Designing a minibinder against a bacterial archease domain-containing protein

This site on a bacterial archease domain-containing protein mixes aromatic and aliphatic side chains with charged ones, many of them acidic, across helices, strands and loops. A binder has to cover the nonpolar parts while leaving the charged groups either solvated or suitably paired. The structures and binding effects described here are all computed, and only experiments could confirm them.

Target sequence: MVKLDYEPVYDITADAGIRVRAKTLEELFCHAILATFNEITDIDKVEPKEEYEIQAQNDMPFLLADIINEALVLHESKHFVASECEVLELKEDFVKVKLKGEKFDPKRHPSKLVIKAATYHRLRVEKKNEHWEAEVIFDI

Starting 66-residue minibinder: MLTEEQLLKFVTYFDMSNRARNMGLLSDEEVLEYQKELFEEFGLDMEEDFEEIMEKFEEIKKEWQQ

Modelled complex:
């Protein structure tokens, strides 16, 4: 079971989002992707039976939203939910990750939010003294 | 006229359709139809408004990098 240092964020206008923390930027990317899936379902119940690689190229902070959106397109098309994430490559303007999980099964996986996209609205990725922090607002 | 928030949402969904095409999940025709509907939802015309929208988006990106 992956323990994620994040909390859900809710806007007055009923938008949803996540605030994520991690010790390294690599961990931040994976934490953000897994937190997104944990808002969609309970990733503790997702078995790492299948894997996919996804990647994105853009400047920060947009890169974080872009890789989450790659994961969301994969979710929409393959009904895939992830419970494990590994950064395969990280550059200033590029990230590639490997996701492990399985096809969503309504008998085993609870439905939480329907997330249409990660937006650039209020998007931030910040280096603090001892950790990284990010905030991503979703369109639901 | 779009607010900055609306502009960013539009670009996000426009990009989502292109991601789906690049991943082999939607055909060129399906993406075009999706994009036409997206323009209509935002009250925009694809032929008249697209270039201005992308110019504004690039300006916002430059501001983020400052």
């Amino acid at each position: 079971m992956v323990k994620l240092d994040y909390e859900p964020v809710y806007d007055i206008t009923a938008d949803a989002g996540i605030r994520v923390r991690a010790k390294t930027l690599e961990e931040l990317f994976c934490h953000a992707i897994l937190a997104t899936f944990n808002e969609i379902t309970d990733i503790d119940k997702v078995e790492p039976k299948e894997e996919y690689e996804i990647q994105a190229q853009n400047d920060m902070p947009f890169l974080l939203a872009d890789i989450i959106n790659e994961a969301l397109v994969l979710h929409e098309s393959k009904h895939f939910v992830a419970s494990e994430c590994e950064v395969l490559e990280l550059k200033e303007d590029f990230v590639k990750v490997k996701l492990k999980g399985e096809k969503f099964d309504p008998k085993r996986h609870p439905s939480k939010l329907v997330i249409k996209a990660a937006t650039y609205h209020r998007l931030r990725v910040e280096k603090k003294n001892e950790h990284w922090e990010a905030e991503v607002i979703f369109d639901i | 006229m779009l607010t900055e928030e609306q502009l960013l949402k539009f670009v996000t969904y426009f990009d989502m359709s292109n991601r789906a095409r690049n991943m082999g999940l939607l055909s060129d025709e399906e993406v075009l139809e999706y994009q036409k509907e997206l323009f209509e939802e935002f009250g925009l015309d694809m032929e008249e408004d697209f270039e201005e929208i992308m110019e504004k988006f690039e300006e916002i990106k430059k501001e983020w990098q400052q």

Each variant carries replacements in the binder and is compared with its parent, the best design up to that point.

Serine in place of Thr12, in helix 1, is predicted to disfavor binding. The threonine lightly touches target Asn69 and the stretch from Ala117 to Tyr120, and the variant has no reliable bound model. Serine keeps the hydroxyl, so the missing methyl may matter for fit.

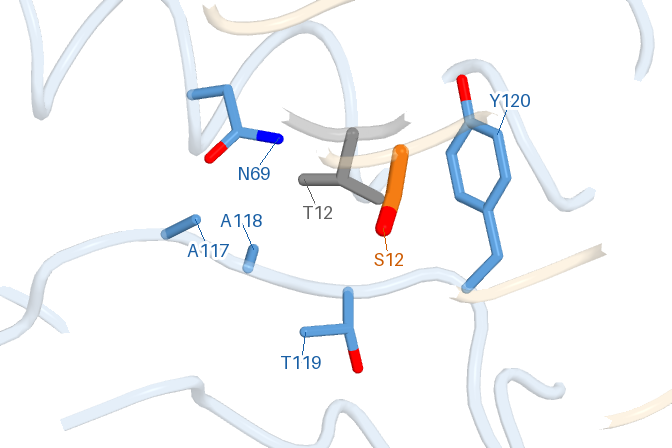
Serine (orange) in place of binder Thr12 (gray), with target Asn69 and Ala117 to Tyr120 in blue. Throughout, dashed lines are the polar contacts of just the one model drawn; only those that persist from model to model count as bonds in the text.

Histidines in place of Tyr13 and Met16 compromise predicted affinity. In the parent, Tyr13 lies against target Lys116 and Ala117 and hydrogen-bonds to Asp139, while Met16 covers target Asn69 and Val73. The variant's placement is uncertain, and the effects of the two helix 1 replacements cannot be separated.

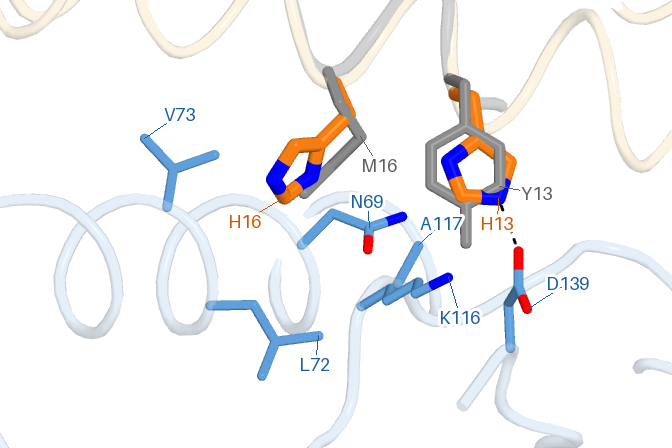
Histidines in place of Tyr13 and Met16, with target Asn69, Val73, Lys116, Ala117 and Asp139.

The binder receives lysine in place of Leu8, and modelled binding is impaired. This helix 1 leucine rests on Tyr120 in a target loop. The lysine variant finds no dependable pose, perhaps because a flexible, charged side chain covers the ring less well.

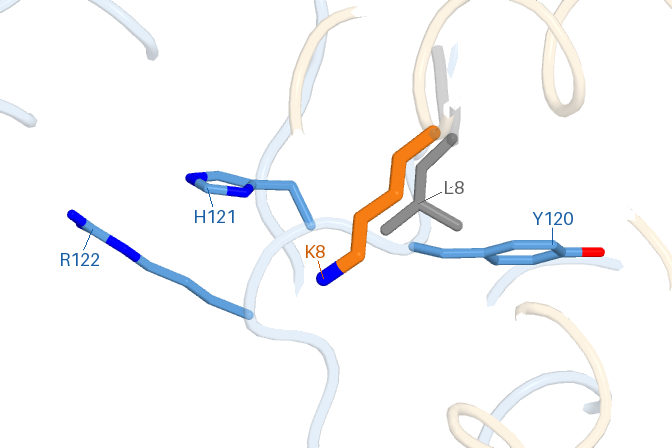
Lysine in place of Leu8, overlaid on the parent's pose, with target Tyr120, His121 and Arg122.

Alanine in place of Arg19 is predicted to bind better, and this variant becomes the parent. The arginine reaches from helix 1 to form salt bridges with target Asp66 and Glu70, whereas alanine only grazes Glu70 and Val73. Elsewhere, binder Met16 gains target Ala117, binder Lys61 gains a hydrogen bond to target Asn58 and a salt bridge to Asp59, and binder Glu5 is no longer near the like charge of target Asp15. A small side chain may let the whole binder settle better, outweighing the lost salt bridges.

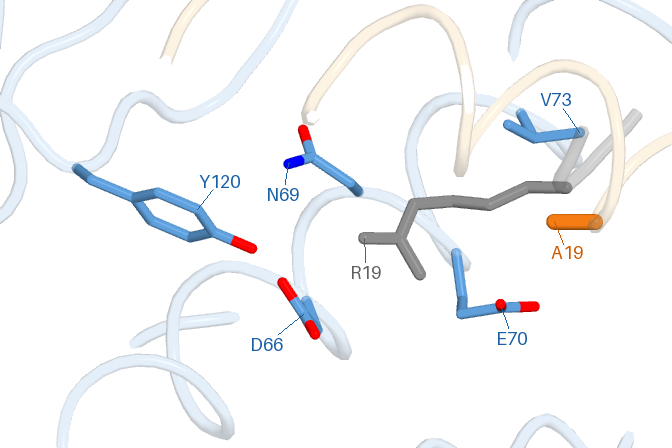
Alanine in place of Arg19, with target Asp66, Asn69, Glu70 and Val73.

Phenylalanine in place of Ala20 strongly disfavors computed binding. The alanine, in helix 1, just brushes target Val73. The variant cannot be placed with confidence, suggesting too little room for a ring against the target helix.

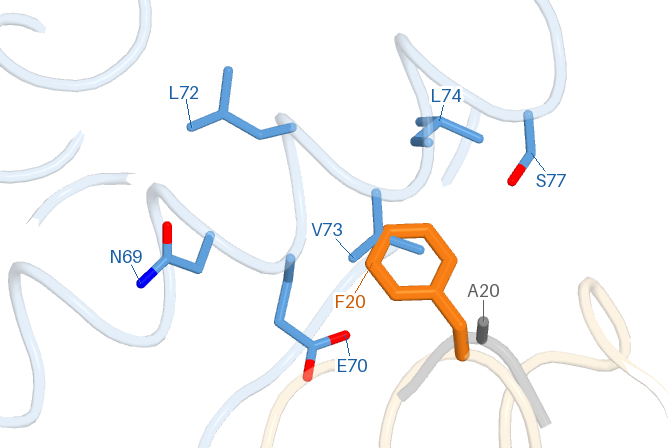
Phenylalanine in place of Ala20, overlaid on the parent's pose, with target Leu72, Val73, Leu74 and Ser77.

Tryptophan in place of Tyr13, with histidine in place of Asp15, severely compromises expected affinity. Tyr13 hydrogen-bonds to target Asp139, while binder Asp15 only skims target Tyr120. No trustworthy complex emerges, and this pair alone cannot show which replacement is responsible.

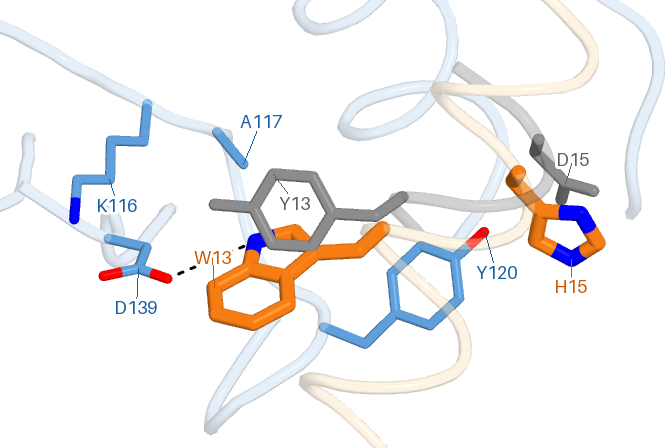
Tryptophan in place of Tyr13 and histidine in place of binder Asp15, with target Lys116, Ala117, Tyr120 and Asp139.

The binder takes serine in place of Thr12 and leucine in place of Met23, and a large predicted impairment follows. Thr12 sits lightly against target Ala117 and Ala118, and Met23, in helix 1, lies on target Glu70 and Val73. The new contacts are uncertain. Serine is a suspect, having been unfavorable alone in the starting design, but leucine's share is unknown.

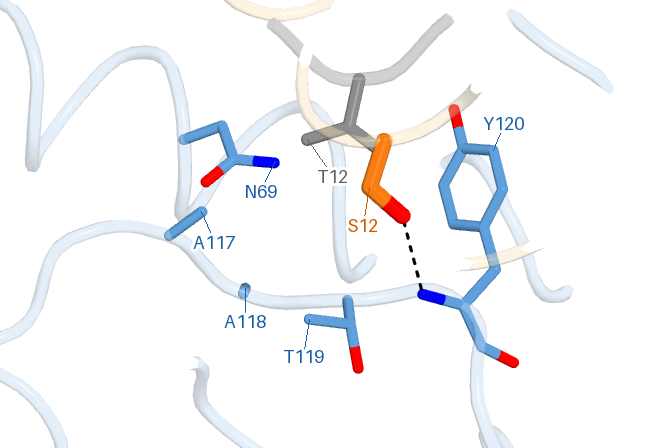
Serine in place of Thr12, with target Asn69 and Ala117 to Tyr120.

With phenylalanine in place of Val11, modelled binding is worse than the parent's. The helix 1 valine has no lasting target contact, while the ring reaches target Tyr120. Binder Glu5 and Thr12 gain contacts nearby, but Met16 loses target Val73, Met23 loses target Glu70, and Lys61 loses its hydrogen bond to target Asn58. A gain on one patch seems to be paid for on others.

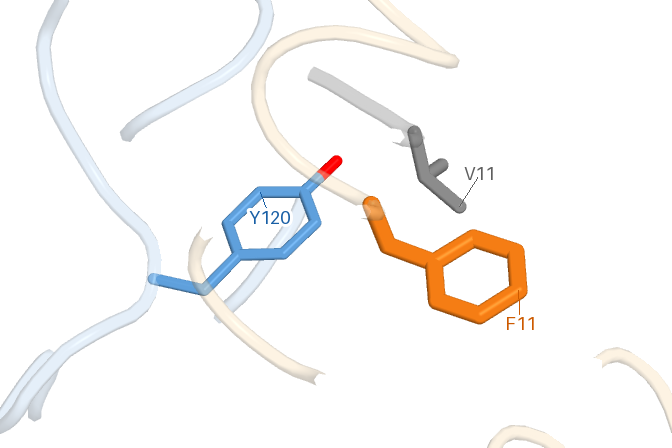
Phenylalanine in place of Val11, with target Tyr120.

Lysine in place of Leu8, now in the Ala19 parent, is predicted to disfavor binding strongly. Removing the leucine that meets target Tyr120 again leaves no convincing pose, which supports a need for nonpolar packing there.

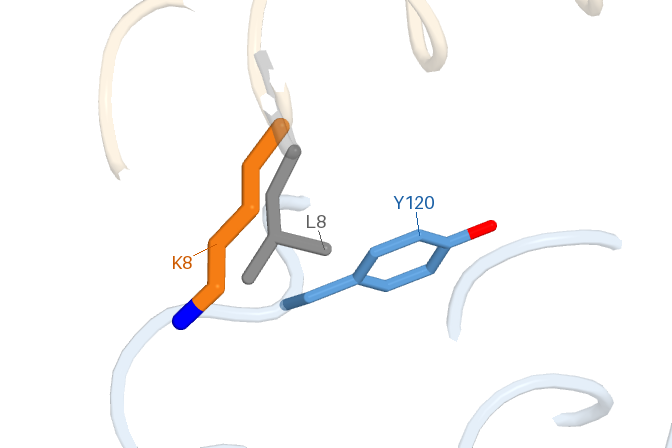
Lysine in place of Leu8, with target Tyr120.

Phenylalanine in place of Met16 greatly compromises computed affinity. Methionine fits among target Asn69, Val73 and Ala117, spanning helix and strand. The variant's binding mode is unresolved, and a rigid ring may be unable to follow a space that suits a flexible chain.

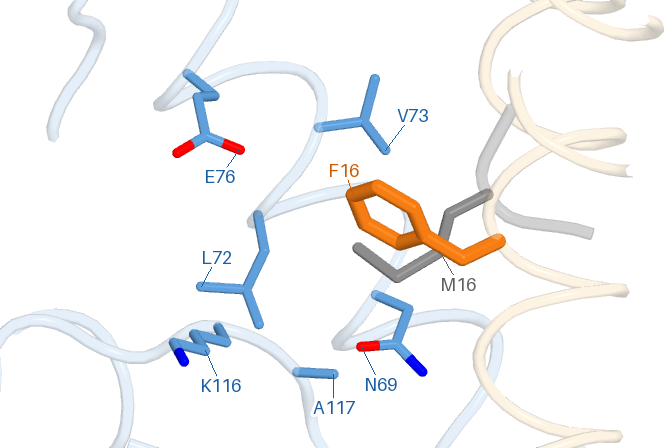
Phenylalanine in place of Met16, with target Asn69, Leu72, Val73 and Ala117.

The binder has tryptophan in place of Tyr13 alone, and predicted binding falls sharply, with no reliable pose. Tryptophan is bulkier and lacks the phenolic hydroxyl, so it may upset both the fit against target Lys116 and Ala117 and the hydrogen bond to Asp139. It could by itself account for the earlier loss alongside binder His15.

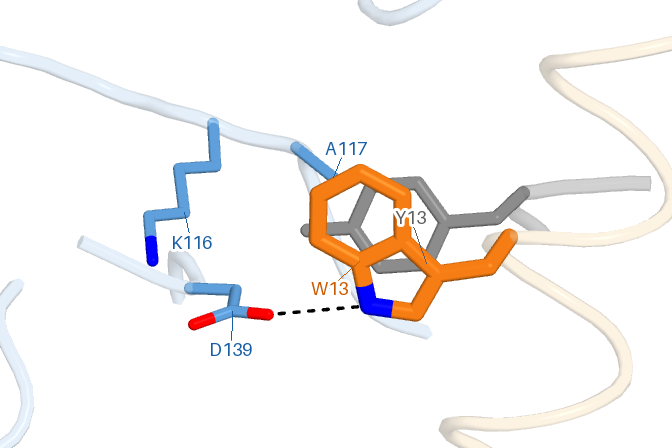
Tryptophan in place of Tyr13, with target Lys116, Ala117 and Asp139.

The variant with alanine in place of Leu25 and glycine in place of Phe57 is expected to bind far worse. Leu25, in a loop, contacts target Ser77 and Lys78, and Phe57, in helix 3, meets target Tyr120. The variant cannot be positioned reliably. Both replacements remove nonpolar surface and glycine may loosen the helix, but neither is tested alone.

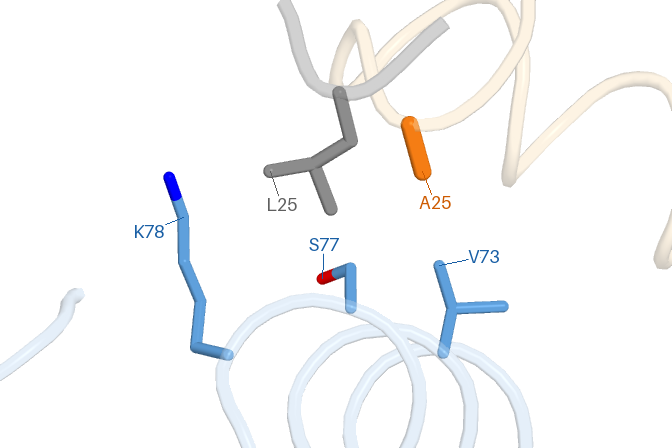
Alanine in place of Leu25, with target Val73, Ser77 and Lys78.

Leucine in place of Lys61 and asparagine in place of Gln65, both in helix 3, strongly disfavor modelled binding. Lys61 hydrogen-bonds to target Asn58, pairs with Asp59 and lies along Phe62, while Gln65 hydrogen-bonds to target Asp59. No clear bound arrangement remains. The lost charge, the shorter amide or both may release this target loop.

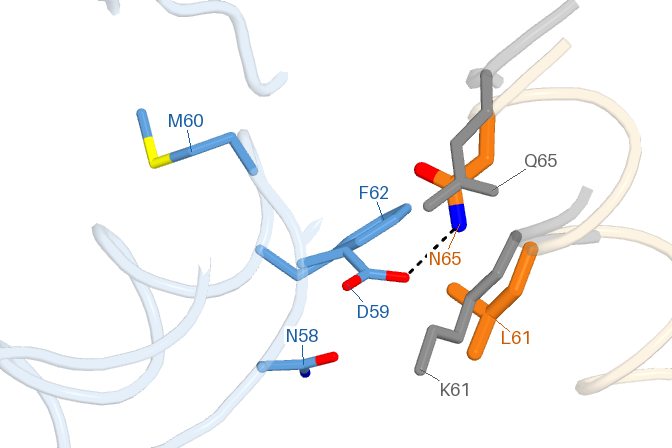
Leucine in place of Lys61 and asparagine in place of Gln65, with target Asn58, Asp59, Met60 and Phe62.

Asparagine in place of binder Asp15 boosts predicted affinity and is carried forward with Ala19. Either side chain at this helix 1 position makes only glancing contact with target Tyr120, so contacts do not explain the gain. Shedding a negative charge near a partly acidic site may help.

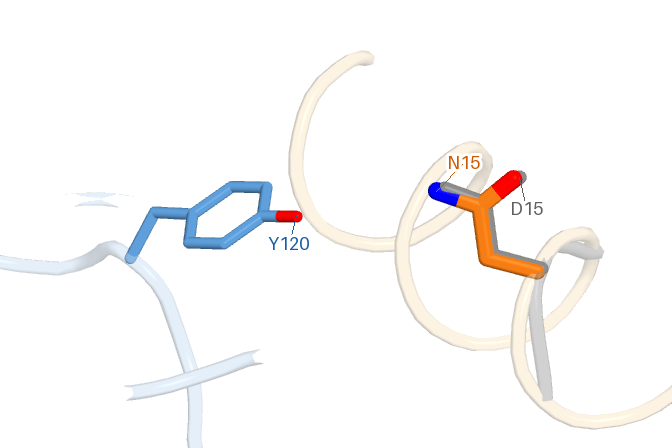
Asparagine in place of binder Asp15, with target Tyr120.

The new parent receives phenylalanine in place of Val11, and computed binding is greatly impaired. Valine makes no steady contact, and this time the ring scarcely reaches target Tyr120. Binder Asn15 gains a hydrogen bond to that tyrosine and Glu5 meets target His121, but Met23 trades target Glu70 for Leu74, and Leu25 loses target Lys78. The added bulk again appears to disturb packing along the target helix.

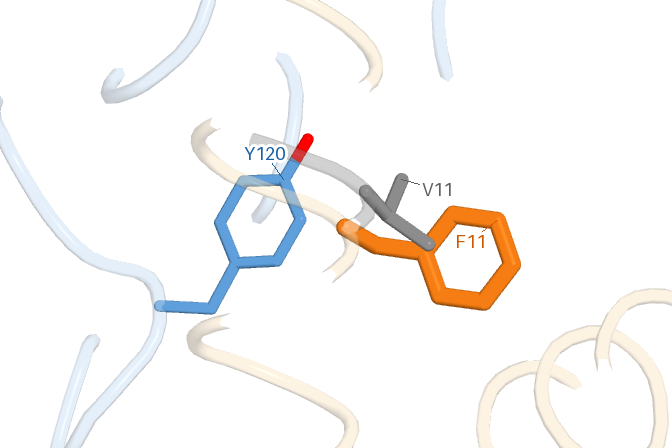
Phenylalanine in place of Val11, with target Tyr120.

With leucine in place of Met23 and valine in place of Glu30, predicted binding is better, and both are kept. Methionine lies on target Glu70 and Val73, whereas leucine meets Ile54 on a target strand, a natural nonpolar partner. Binder Leu25 gains target Val73 and Phe57 gains target Phe62, although Lys61 packs less against target Asp59. Position 30, in helix 2, has no steady contact before or after, but losing its charge could contribute, so the credit stays with the pair.

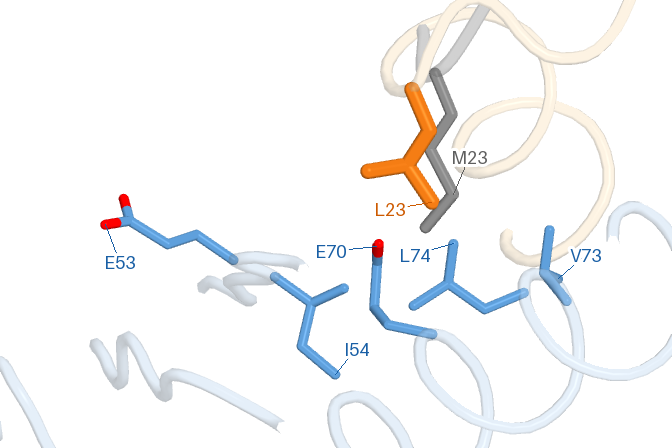
Leucine in place of Met23, with target Ile54, Glu70, Val73 and Leu74.

Asparagine in place of Ala19 is expected to disfavor binding strongly. Where alanine hardly touches target Glu70, asparagine presses against it and forms a hydrogen bond. Binder Glu5 and Thr12 also gain contacts, but Leu25 loses target Lys78 and Lys61 loses its bond to target Asn58. As with arginine, a larger polar residue here seems to bond locally at the expense of the overall fit.

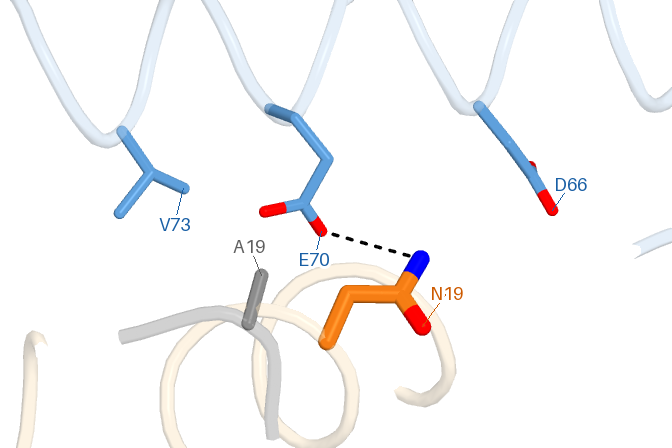
Asparagine in place of Ala19, with target Asp66, Glu70 and Val73.

The best design carries Asn15, Ala19, Leu23 and Val30. Its interface is modelled with confidence, and it is predicted to bind far better than the starting design.

Final sequence: MLTEEQLLKFVTYFNMSNAARNLGLLSDEVVLEYQKELFEEFGLDMEEDFEEIMEKFEEIKKEWQQ

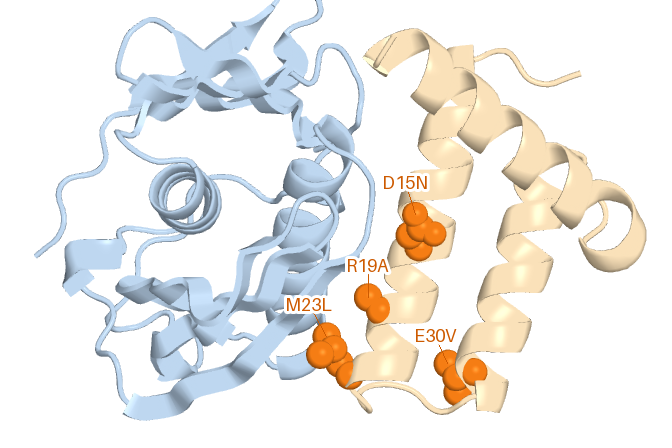
The final complex, with the target pale blue, the binder pale orange and side chains that differ from the start as orange spheres.

The predictions favor nonpolar cover for the target's rings, with binder Leu8, Phe57 and Trp64 on target Tyr120, and the latter two also on target Phe62. They favor tyrosine at binder position 13 for target Ala117 and Asp139, flexible methionine at 16 between target helix and strand, and leucines at 23 and 25 for target Ile54 and the Val73, Ser77 and Lys78 patch, although Leu23 is favored only as tested with Val30. The target loop from Asn58 to Met60 is served by long polar side chains, lysine at binder position 61 and glutamine at 65. Binder position 19 does best small, and 15 does better as an amide than as an acid. The predictions argue against lysine at 8, serine at 12, tryptophan at 13 and phenylalanine at 11, 16 or 20, and against larger polar residues at 19 even when they offer a hydrogen bond or salt bridge.